# Reading a minibinder interface on a bacterial DUF695 protein

The binder covers a surface built from several strands and their surrounding loops, where acidic side chains lie alongside serines and tryptophans, and reaches toward the hydrophobic residues at the chain's C-terminus. This surface belongs to the target, a bacterial DUF695 domain-containing protein.

Target sequence: MSYDLMVFIPEAAPQTPAAFQAWYHAQTEWTEGHTYDDPAITAPALRAWLVEMRQTFPDLNGDEATGDNDYETDYSIGCVVIYAAFSWSLATEALETVLRLAQKHQVGVFDPSFEANTILLPADGTMHPLPAVPPPQAQKKPWWKVW

Starting minibinder, 70 residues: REVLVIDGIPYSYRIYANDNYIFVEIYYREVRKGGRRLRRLDVPLPRAEAESLSDEELLRRAVRIHFASR

In silico complex, binder last:
């Protein structure tokens, strides 16, 4: 599994960790009636996030993609979420960029790794975690630091 | 990158590592809903388990892990 992050519209997501997990699983069933590759179908804040995100992490399926650039990223674009699969070699830079632009564009960030399992919302000029249900078992090392 | 075919699907791949993991980075084309999408997997394997495996063994394991998680 790649290093994955999901950005989302906060108003579309449940506000409790348990309900959020169910919602996350439903969103990643990919059951919307479109191809998940068209930025025009997503919410304006997510589209703005994506436009800037692509300056550093180009779309793997974009017109200028070479298929030989580690920064090229597999984006799955839903109506209220964007799921991005990054290279593990770029995980730290990817997370930093995702979070900076998420705060700027006022979108949420979810890290689906079991150890992180973190829901972050934009507030007060930064990204704030929701209280998480403690993971049932995990190494303390975050999954994105598979270094 | 080299190419291997597994179950009729050609995979372009690259292998890299850090102290704890061997990473199998895989590219393939997926045909869905009338489109062809380039997909990339970057699969970490614990180094102790993967260090002695050939490229083909590493790739087959990474592909199996990916499709088992779908």
């Amino acid at each position: 599994m790649s290093y994955d992050l999901m950005v989302f519209i906060p108003e579309a997501a449940p506000q409790t960790p348990a309900a959020f997990q169910a919602w996350y699983h439903a969103q990643t069933e990919w059951t919307e009636g479109h191809t998940y590759d068209d930025p025009a179908i997503t919410a304006p804040a997510l589209r703005a996030w994506l436009v800037e995100m692509r300056q550093t992490f180009p779309d793997l399926n974009g017109d200028e993609a070479t298929g030989d650039n580690d920064y090229e990223t597999d984006y799955s674009i839903g109506c209220v979420v964007i799921y991005a699969a990054f290279s593990w070699s770029l995980a730290t830079e990817a997370l930093e960029t995702v979070l900076r632009l998420a705060q700027k564009h006022q979108v949420g960030v979810f890290d689906p790794s079991f150890e992180a399992n973190t829901i972050l919302l934009p507030a007060d000029g930064t990204m704030h975690p929701l209280p998480a249900v403690p993971p049932p078992q995990a190494q303390k090392k975050p999954w994105w630091k598979v270094w | 990158r080299e190419v291997l075919v597994i179950d009729g699907i050609p995979y372009s791949y690259r292998i890299y590592a850090n102290d704890n993991y061997i990473f199998v980075e895989i590219y393939y084309r997926e045909v869905r809903k009338g489109g062809r999408r380039l997909r990339r997997l970057d699969v970490p394997l614990p180094r102790a388990e993967a260090e002695s495996l050939s490229d083909e063994e590493l790739l087959r394991r990474a592909v199996r892990i990916h499709f088992a998680s779908r």

The binder meets the target mainly through its second, third and fourth strands. All structures and binding changes described here are computed predictions, not experimental observations. Each trial is compared with the parent sequence, the highest-ranked design up to that point. Substitutions are always in the binder, and target residues are identified as such.

## 1. Asp42 to Met

Changing Asp42 to Met is predicted to be strongly deleterious. The aspartate, on strand 4, hydrogen-bonds to target Ser87 and the backbone of target Trp88. Methionine's side chain is poorly suited to either bond, a plausible cause, although the variant cannot be placed reliably on the target.

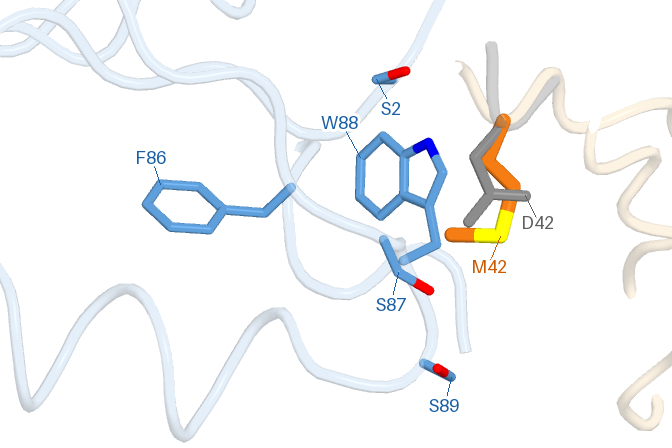
Asp42 to Met laid onto the parent's pose, with the old side chain gray, the new one orange, and target residues including Ser2, Ser87 and Trp88 blue. Each close-up shows one of several predicted models, with close polar atoms joined by dashes; the description keeps to bonds found in a majority of the models.

## 2. Lys33 to Asn

With Lys33 to Asn, predicted binding is improved, and the variant becomes the parent sequence. The lysine in this binder loop only grazes the target, whereas asparagine rests against target His34 and hydrogen-bonds to the target backbone at Trp30 and His34. A short amide seems to suit these backbone groups. Binder Arg32 also gains contacts with target Trp30 and Ser76.

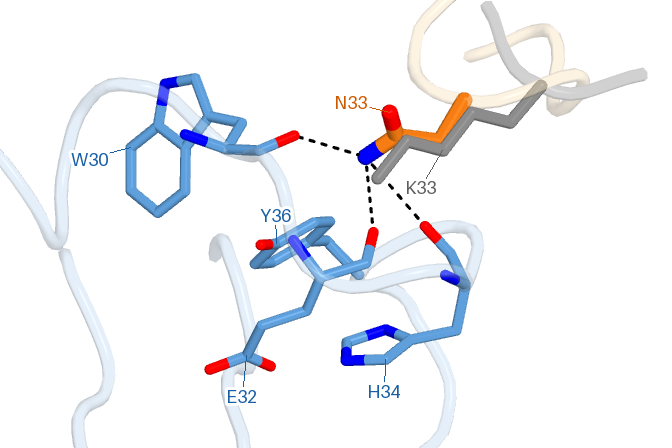
Lys33 to Asn near target Trp30 and His34, with the earlier binder laid onto the new pose.

## 3. Glu25 to Asp and Ile65 to Leu

Together, Glu25 to Asp and Ile65 to Leu rank higher, and both are carried forward. Position 25, on strand 3, still holds a negative charge near target Asp70, while position 65, in helix 2, has no lasting target contact with either side chain. Binder Arg1 and Arg14 gain contacts with target Asp70, perhaps because the shorter acid leaves more room, but neither substitution can be credited alone.

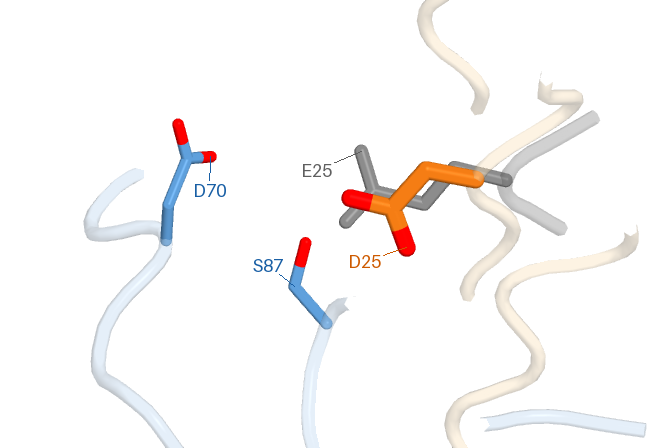
Glu25 to Asp beside target Asp70 and Ser87.

## 4. Leu38 to Ser and Arg39 to Trp

Pairing Leu38 to Ser with Arg39 to Trp reduces predicted binding. On strand 4, serine preserves leucine's contacts with target Leu60 and Asn61, but tryptophan gives up the salt bridge to target Asp74 and finds little to replace it. The lost charge pair is a likely cost, though the double change and a shift in the binder's position obscure the cause.

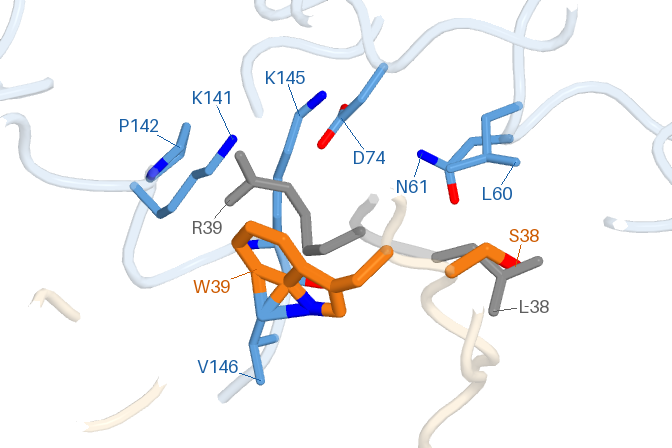
Leu38 to Ser and Arg39 to Trp, with target residues including Leu60, Asn61 and Asp74.

## 5. Asp42 to Leu

The Asp42 to Leu variant ranks far lower. No dependable bound arrangement emerges, so its contacts cannot be read. Leucine branches much as aspartate does but lacks its oxygens, suggesting that shape alone cannot replace the hydrogen bonds to target Ser87 and Trp88.

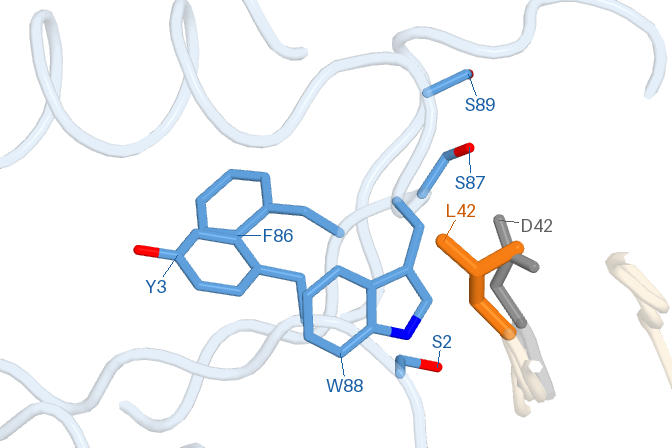
Asp42 to Leu laid onto the parent's pose, near target Ser2, Ser87 and Trp88.

## 6. Asp42 to Ser

Asp42 to Ser is predicted to be deleterious. Serine keeps the hydrogen bonds with target Ser2 and Trp88, but loses the bond to target Ser87 and the packing against target Trp88. A small polar group apparently does part of aspartate's job, which would explain a milder penalty than with methionine or leucine.

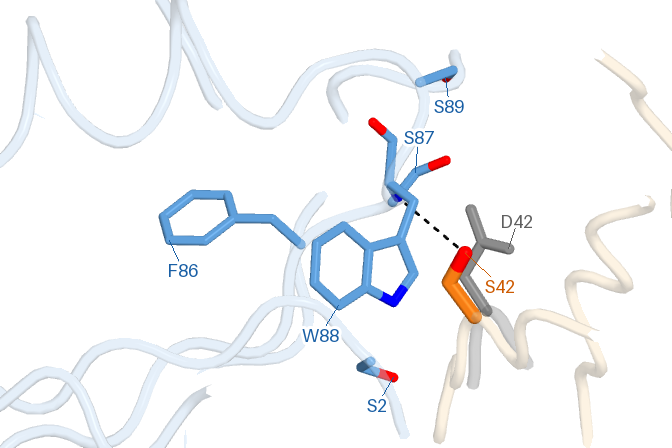
Asp42 to Ser among target Ser2, Ser87 and Trp88.

## 7. Tyr27 to Ile

Tyr27 to Ile is predicted to be beneficial and joins the parent sequence. The tyrosine on strand 3 lies against target Leu60 and Gly67, which isoleucine only brushes, so local packing does not explain the gain. The benefit may be indirect: binder Tyr16 now reaches target Trp147, and binder Arg40 forms a salt bridge with target Asp70, although binder Arg1 loses its own.

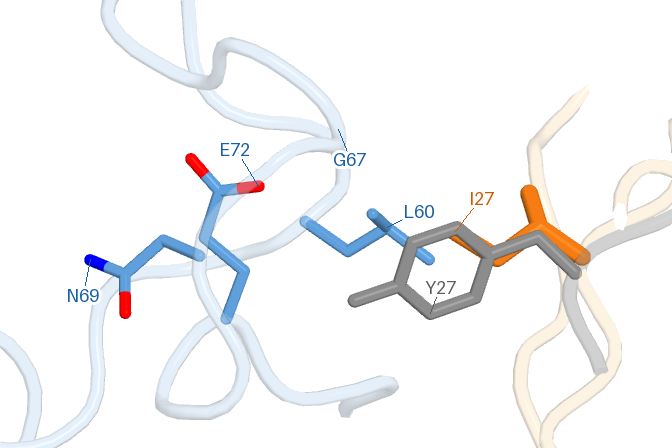
Tyr27 to Ile near target Leu60 and Gly67.

## 8. Leu41 to Gly

Changing Leu41 to Gly improves predicted binding, and the glycine is retained. Both residues at this strand 4 position make only glancing contact with target Ser2. Binder Arg37 gains packing against target Tyr36, but the contacts offer no clear explanation.

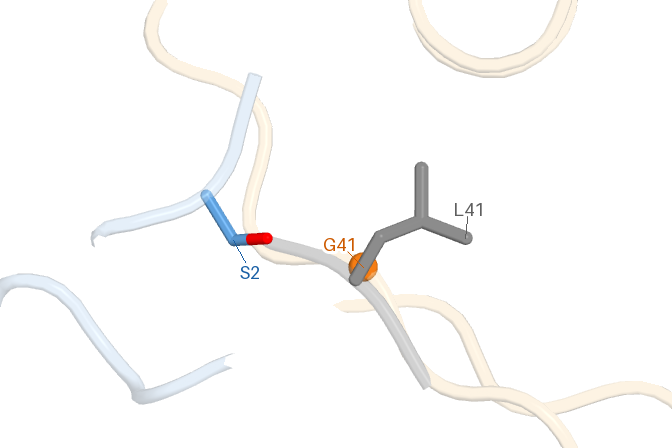
Leu41 to Gly beside target Ser2.

## 9. Arg32 to Asn and Arg40 to His

The combination of Arg32 to Asn and Arg40 to His is predicted to be neutral, so the parent sequence stands. Position 32, on strand 3, loses contact with target Trp30. On strand 4, histidine forfeits the salt bridge to target Asp70 but keeps the backbone bond to target Asp74 and settles against target Phe86 and Ser87. These gains and losses may cancel.

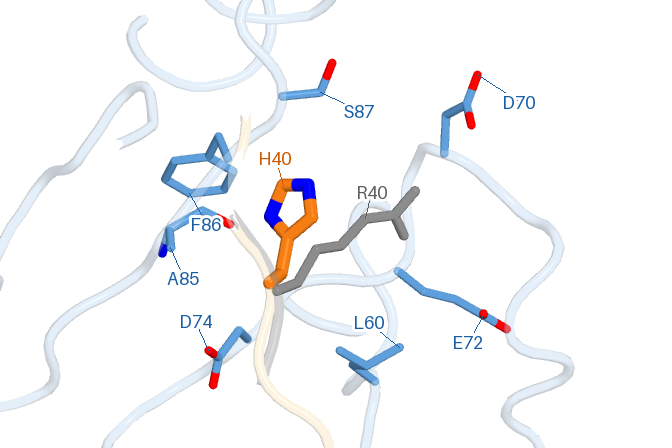
Arg40 to His with target Asp70, Asp74, Phe86 and Ser87.

## 10. Phe23 to Trp

With Phe23 to Trp, predicted binding is greatly reduced. From strand 3, phenylalanine touches target Trp88, Val146 and Trp147; tryptophan retains only the first of these. Binder Tyr16 and Asn18 also lose contacts with the target's C-terminal residues, suggesting that the larger ring disrupts a closely fitted hydrophobic cluster.

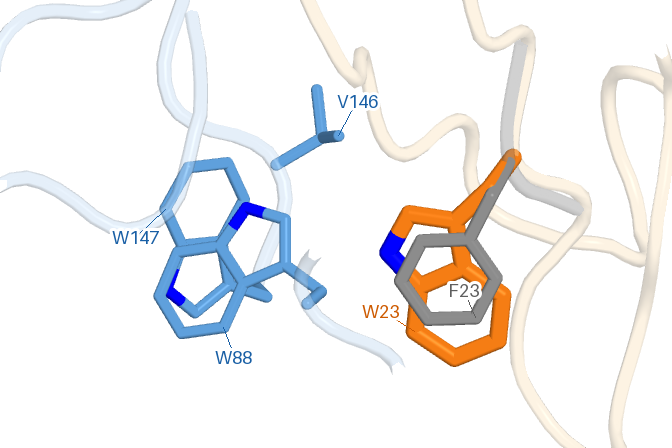
Phe23 to Trp with target Trp88, Val146 and Trp147.

## 11. Asn18 to Tyr

Asn18 to Tyr ranks lower than the parent sequence. The asparagine, on strand 2, hydrogen-bonds to the backbone of target Val146 and leans on target Trp147, while tyrosine finds no stable partner. Binder Tyr16, Tyr21 and Phe23 lose packing in the same region, so the small amide may help hold the target's tail in place.

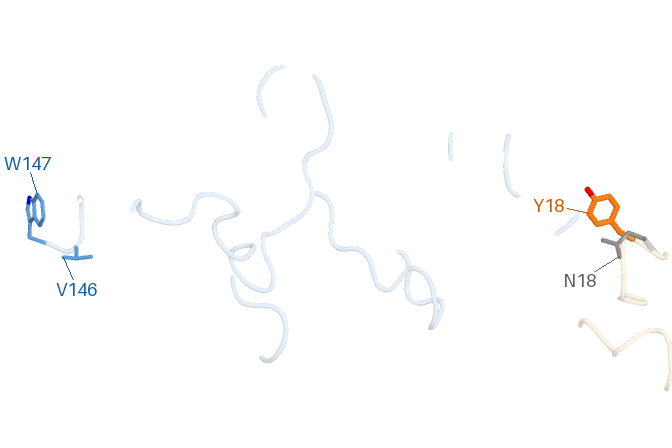
Asn18 to Tyr near target Val146 and Trp147.

## 12. Arg40 to Lys

Arg40 to Lys leaves predicted binding essentially unchanged and is not kept. Lysine trades the salt bridge with target Asp70 for packing along target Asp74, Phe86 and Ser87, plus a hydrogen bond to that serine. Arginine, histidine and lysine all preserve the backbone bond to target Asp74, which may explain this position's tolerance.

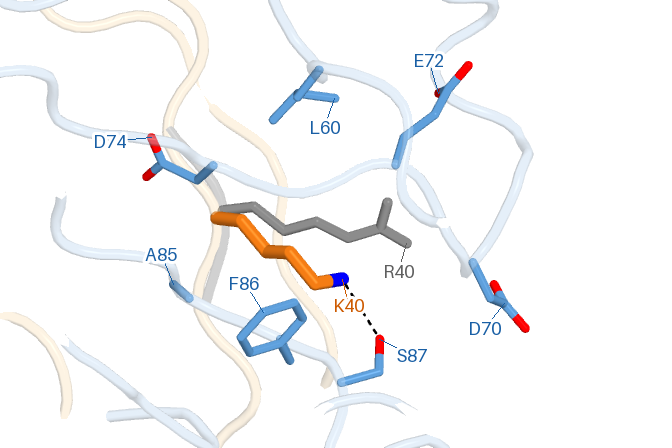
Arg40 to Lys with target Asp70, Asp74, Phe86 and Ser87.

## 13. Arg32 to Phe and Arg37 to Leu

Arg32 to Phe with Arg37 to Leu ranks about level with the parent sequence, which stays. Phenylalanine contacts target Tyr36 in place of target Trp30. On strand 4, leucine lies against target Thr35 and Asp37, giving up arginine's hydrogen bonds and its salt bridge to target Asp74. New packing may compensate, but the separate effects are unknown.

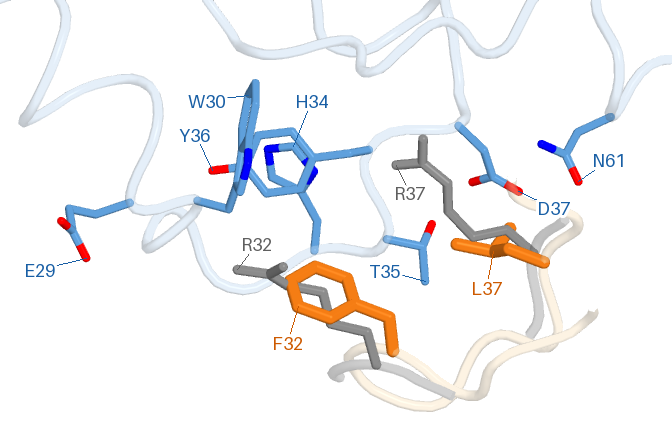
Arg32 to Phe and Arg37 to Leu near target Trp30, Thr35, Tyr36 and Asp37.

## 14. Arg14 to Ile

Arg14 to Ile is predicted to be neutral and is not adopted. This strand 2 position loses its salt bridge with target Asp70, and isoleucine makes no persistent contact instead. That bridge may be worth little, perhaps because binder Arg40 also pairs with the same acid.

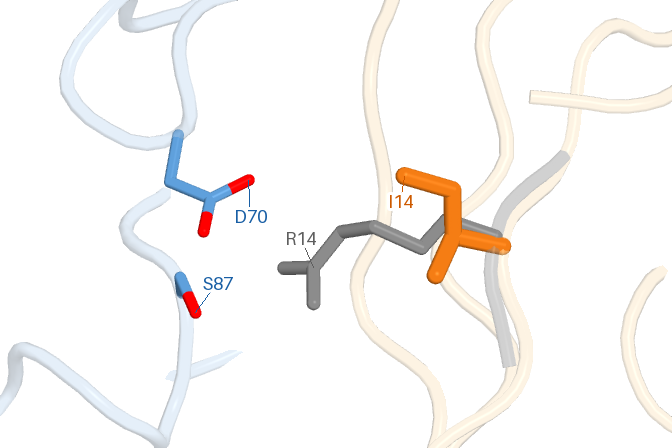
Arg14 to Ile beside target Asp70 and Ser87.

## 15. Tyr21 to Trp

After Tyr21 to Trp, predicted binding is about the same, and tyrosine stays. Either ring, projecting from strand 3, rests on target Val146, but only tyrosine hydrogen-bonds to target Lys141. The shared hydrophobic contact appears sufficient here.

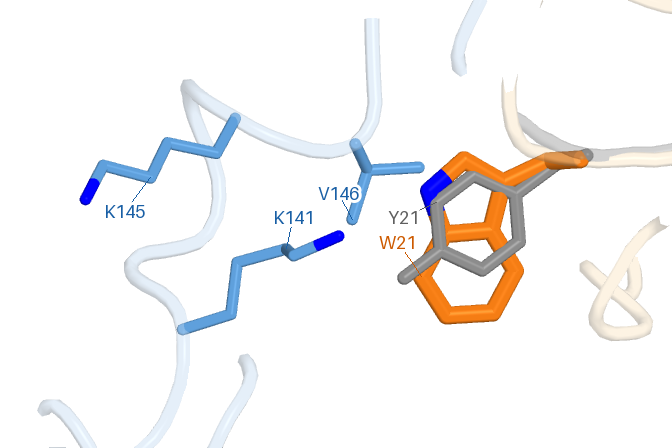
Tyr21 to Trp with target Lys141, Lys145 and Val146.

## 16. Asp42 to Leu

Made in the current parent sequence, Asp42 to Leu is predicted to be strongly deleterious. Aspartate's bonds with target Ser2, Ser87 and Trp88 give way to a backbone bond with target Met1, and binder Tyr16 loses its hold on target Ser87 and Ser89. This supports the inference that aspartate anchors a wider polar network.

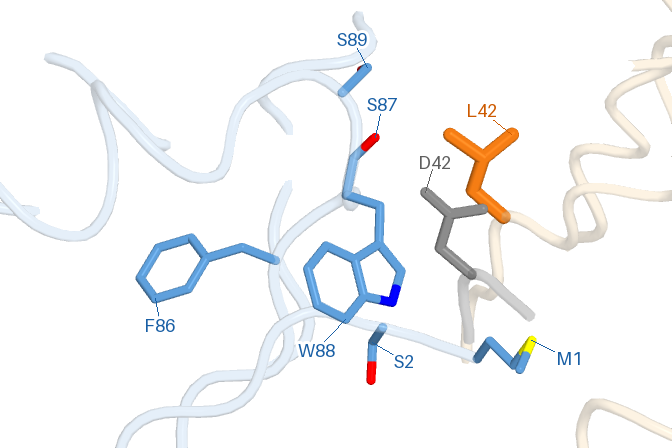
Asp42 to Leu among target Met1, Ser2, Ser87 and Trp88.

## 17. Gly35 to Gln

Gly35 to Gln reduces predicted binding, leaving the parent sequence in place. Glutamine adds contact between strand 4 and target Thr35, but binder Arg37 loses packing against target Tyr36 and Ser76. Glycine may permit a local backbone shape that the larger residue disfavors.

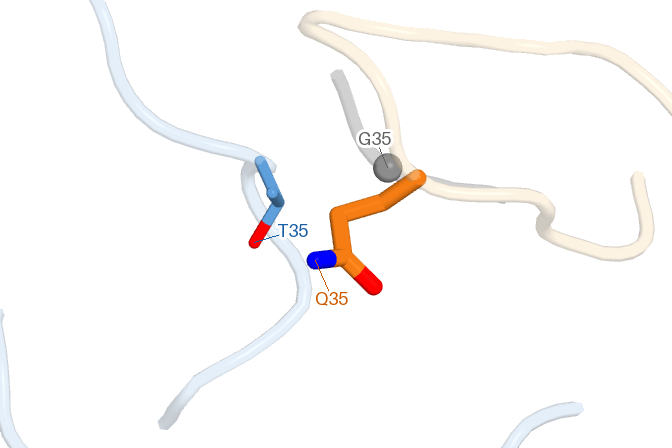
Gly35 to Gln beside target Thr35.

## The highest-ranked design

The best design is the variant from trial 8, carrying Glu25 to Asp, Tyr27 to Ile, Lys33 to Asn, Leu41 to Gly and Ile65 to Leu. It ranks far higher than the start, and its interface is predicted with confidence.

Final sequence: REVLVIDGIPYSYRIYANDNYIFVDIIYREVRNGGRRLRRGDVPLPRAEAESLSDEELLRRAVRLHFASR

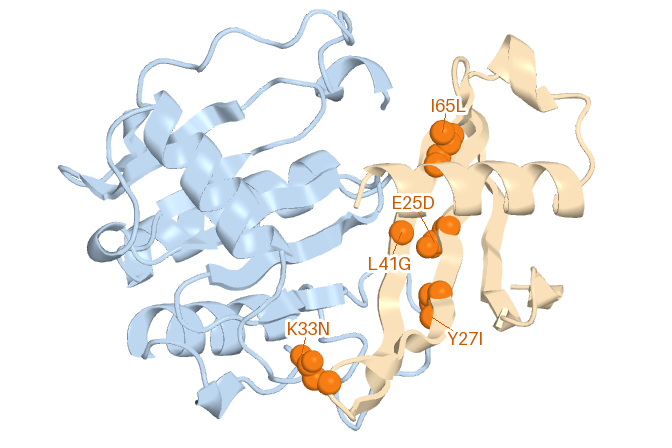
The final complex, with the target pale blue, the binder pale orange and side chains that differ from the start as orange spheres.

## What this target wants from a binder

The predictions most clearly favor aspartate at binder position 42, bonded to target Ser87 and the backbone of target Trp88. Serine is an incomplete replacement, and methionine and leucine fare much worse. They also favor phenylalanine at 23 against target Trp88, Val146 and Trp147, with asparagine at 18 bonding to the target's tail. Avoid tryptophan at 23 and tyrosine at 18.

Near the target's His34 loop, the preferred binder residues are asparagine at 33 and glycine at 35. Smaller residues rank higher at 27 (isoleucine) and 41 (glycine), possibly through indirect effects, while Asp25 and Leu65 are supported only as a pair. Binder Leu38 and Arg39, facing target Leu60 and Asp74, are best kept together.

Binder positions 14, 21 and 40 tolerate the replacements tried, as do 32 and 37 in paired changes, even where a salt bridge disappears. Despite the target's acidic surface, the predictions therefore favor well-placed hydrogen bonds and a correctly sized aromatic ring more consistently than charge pairing.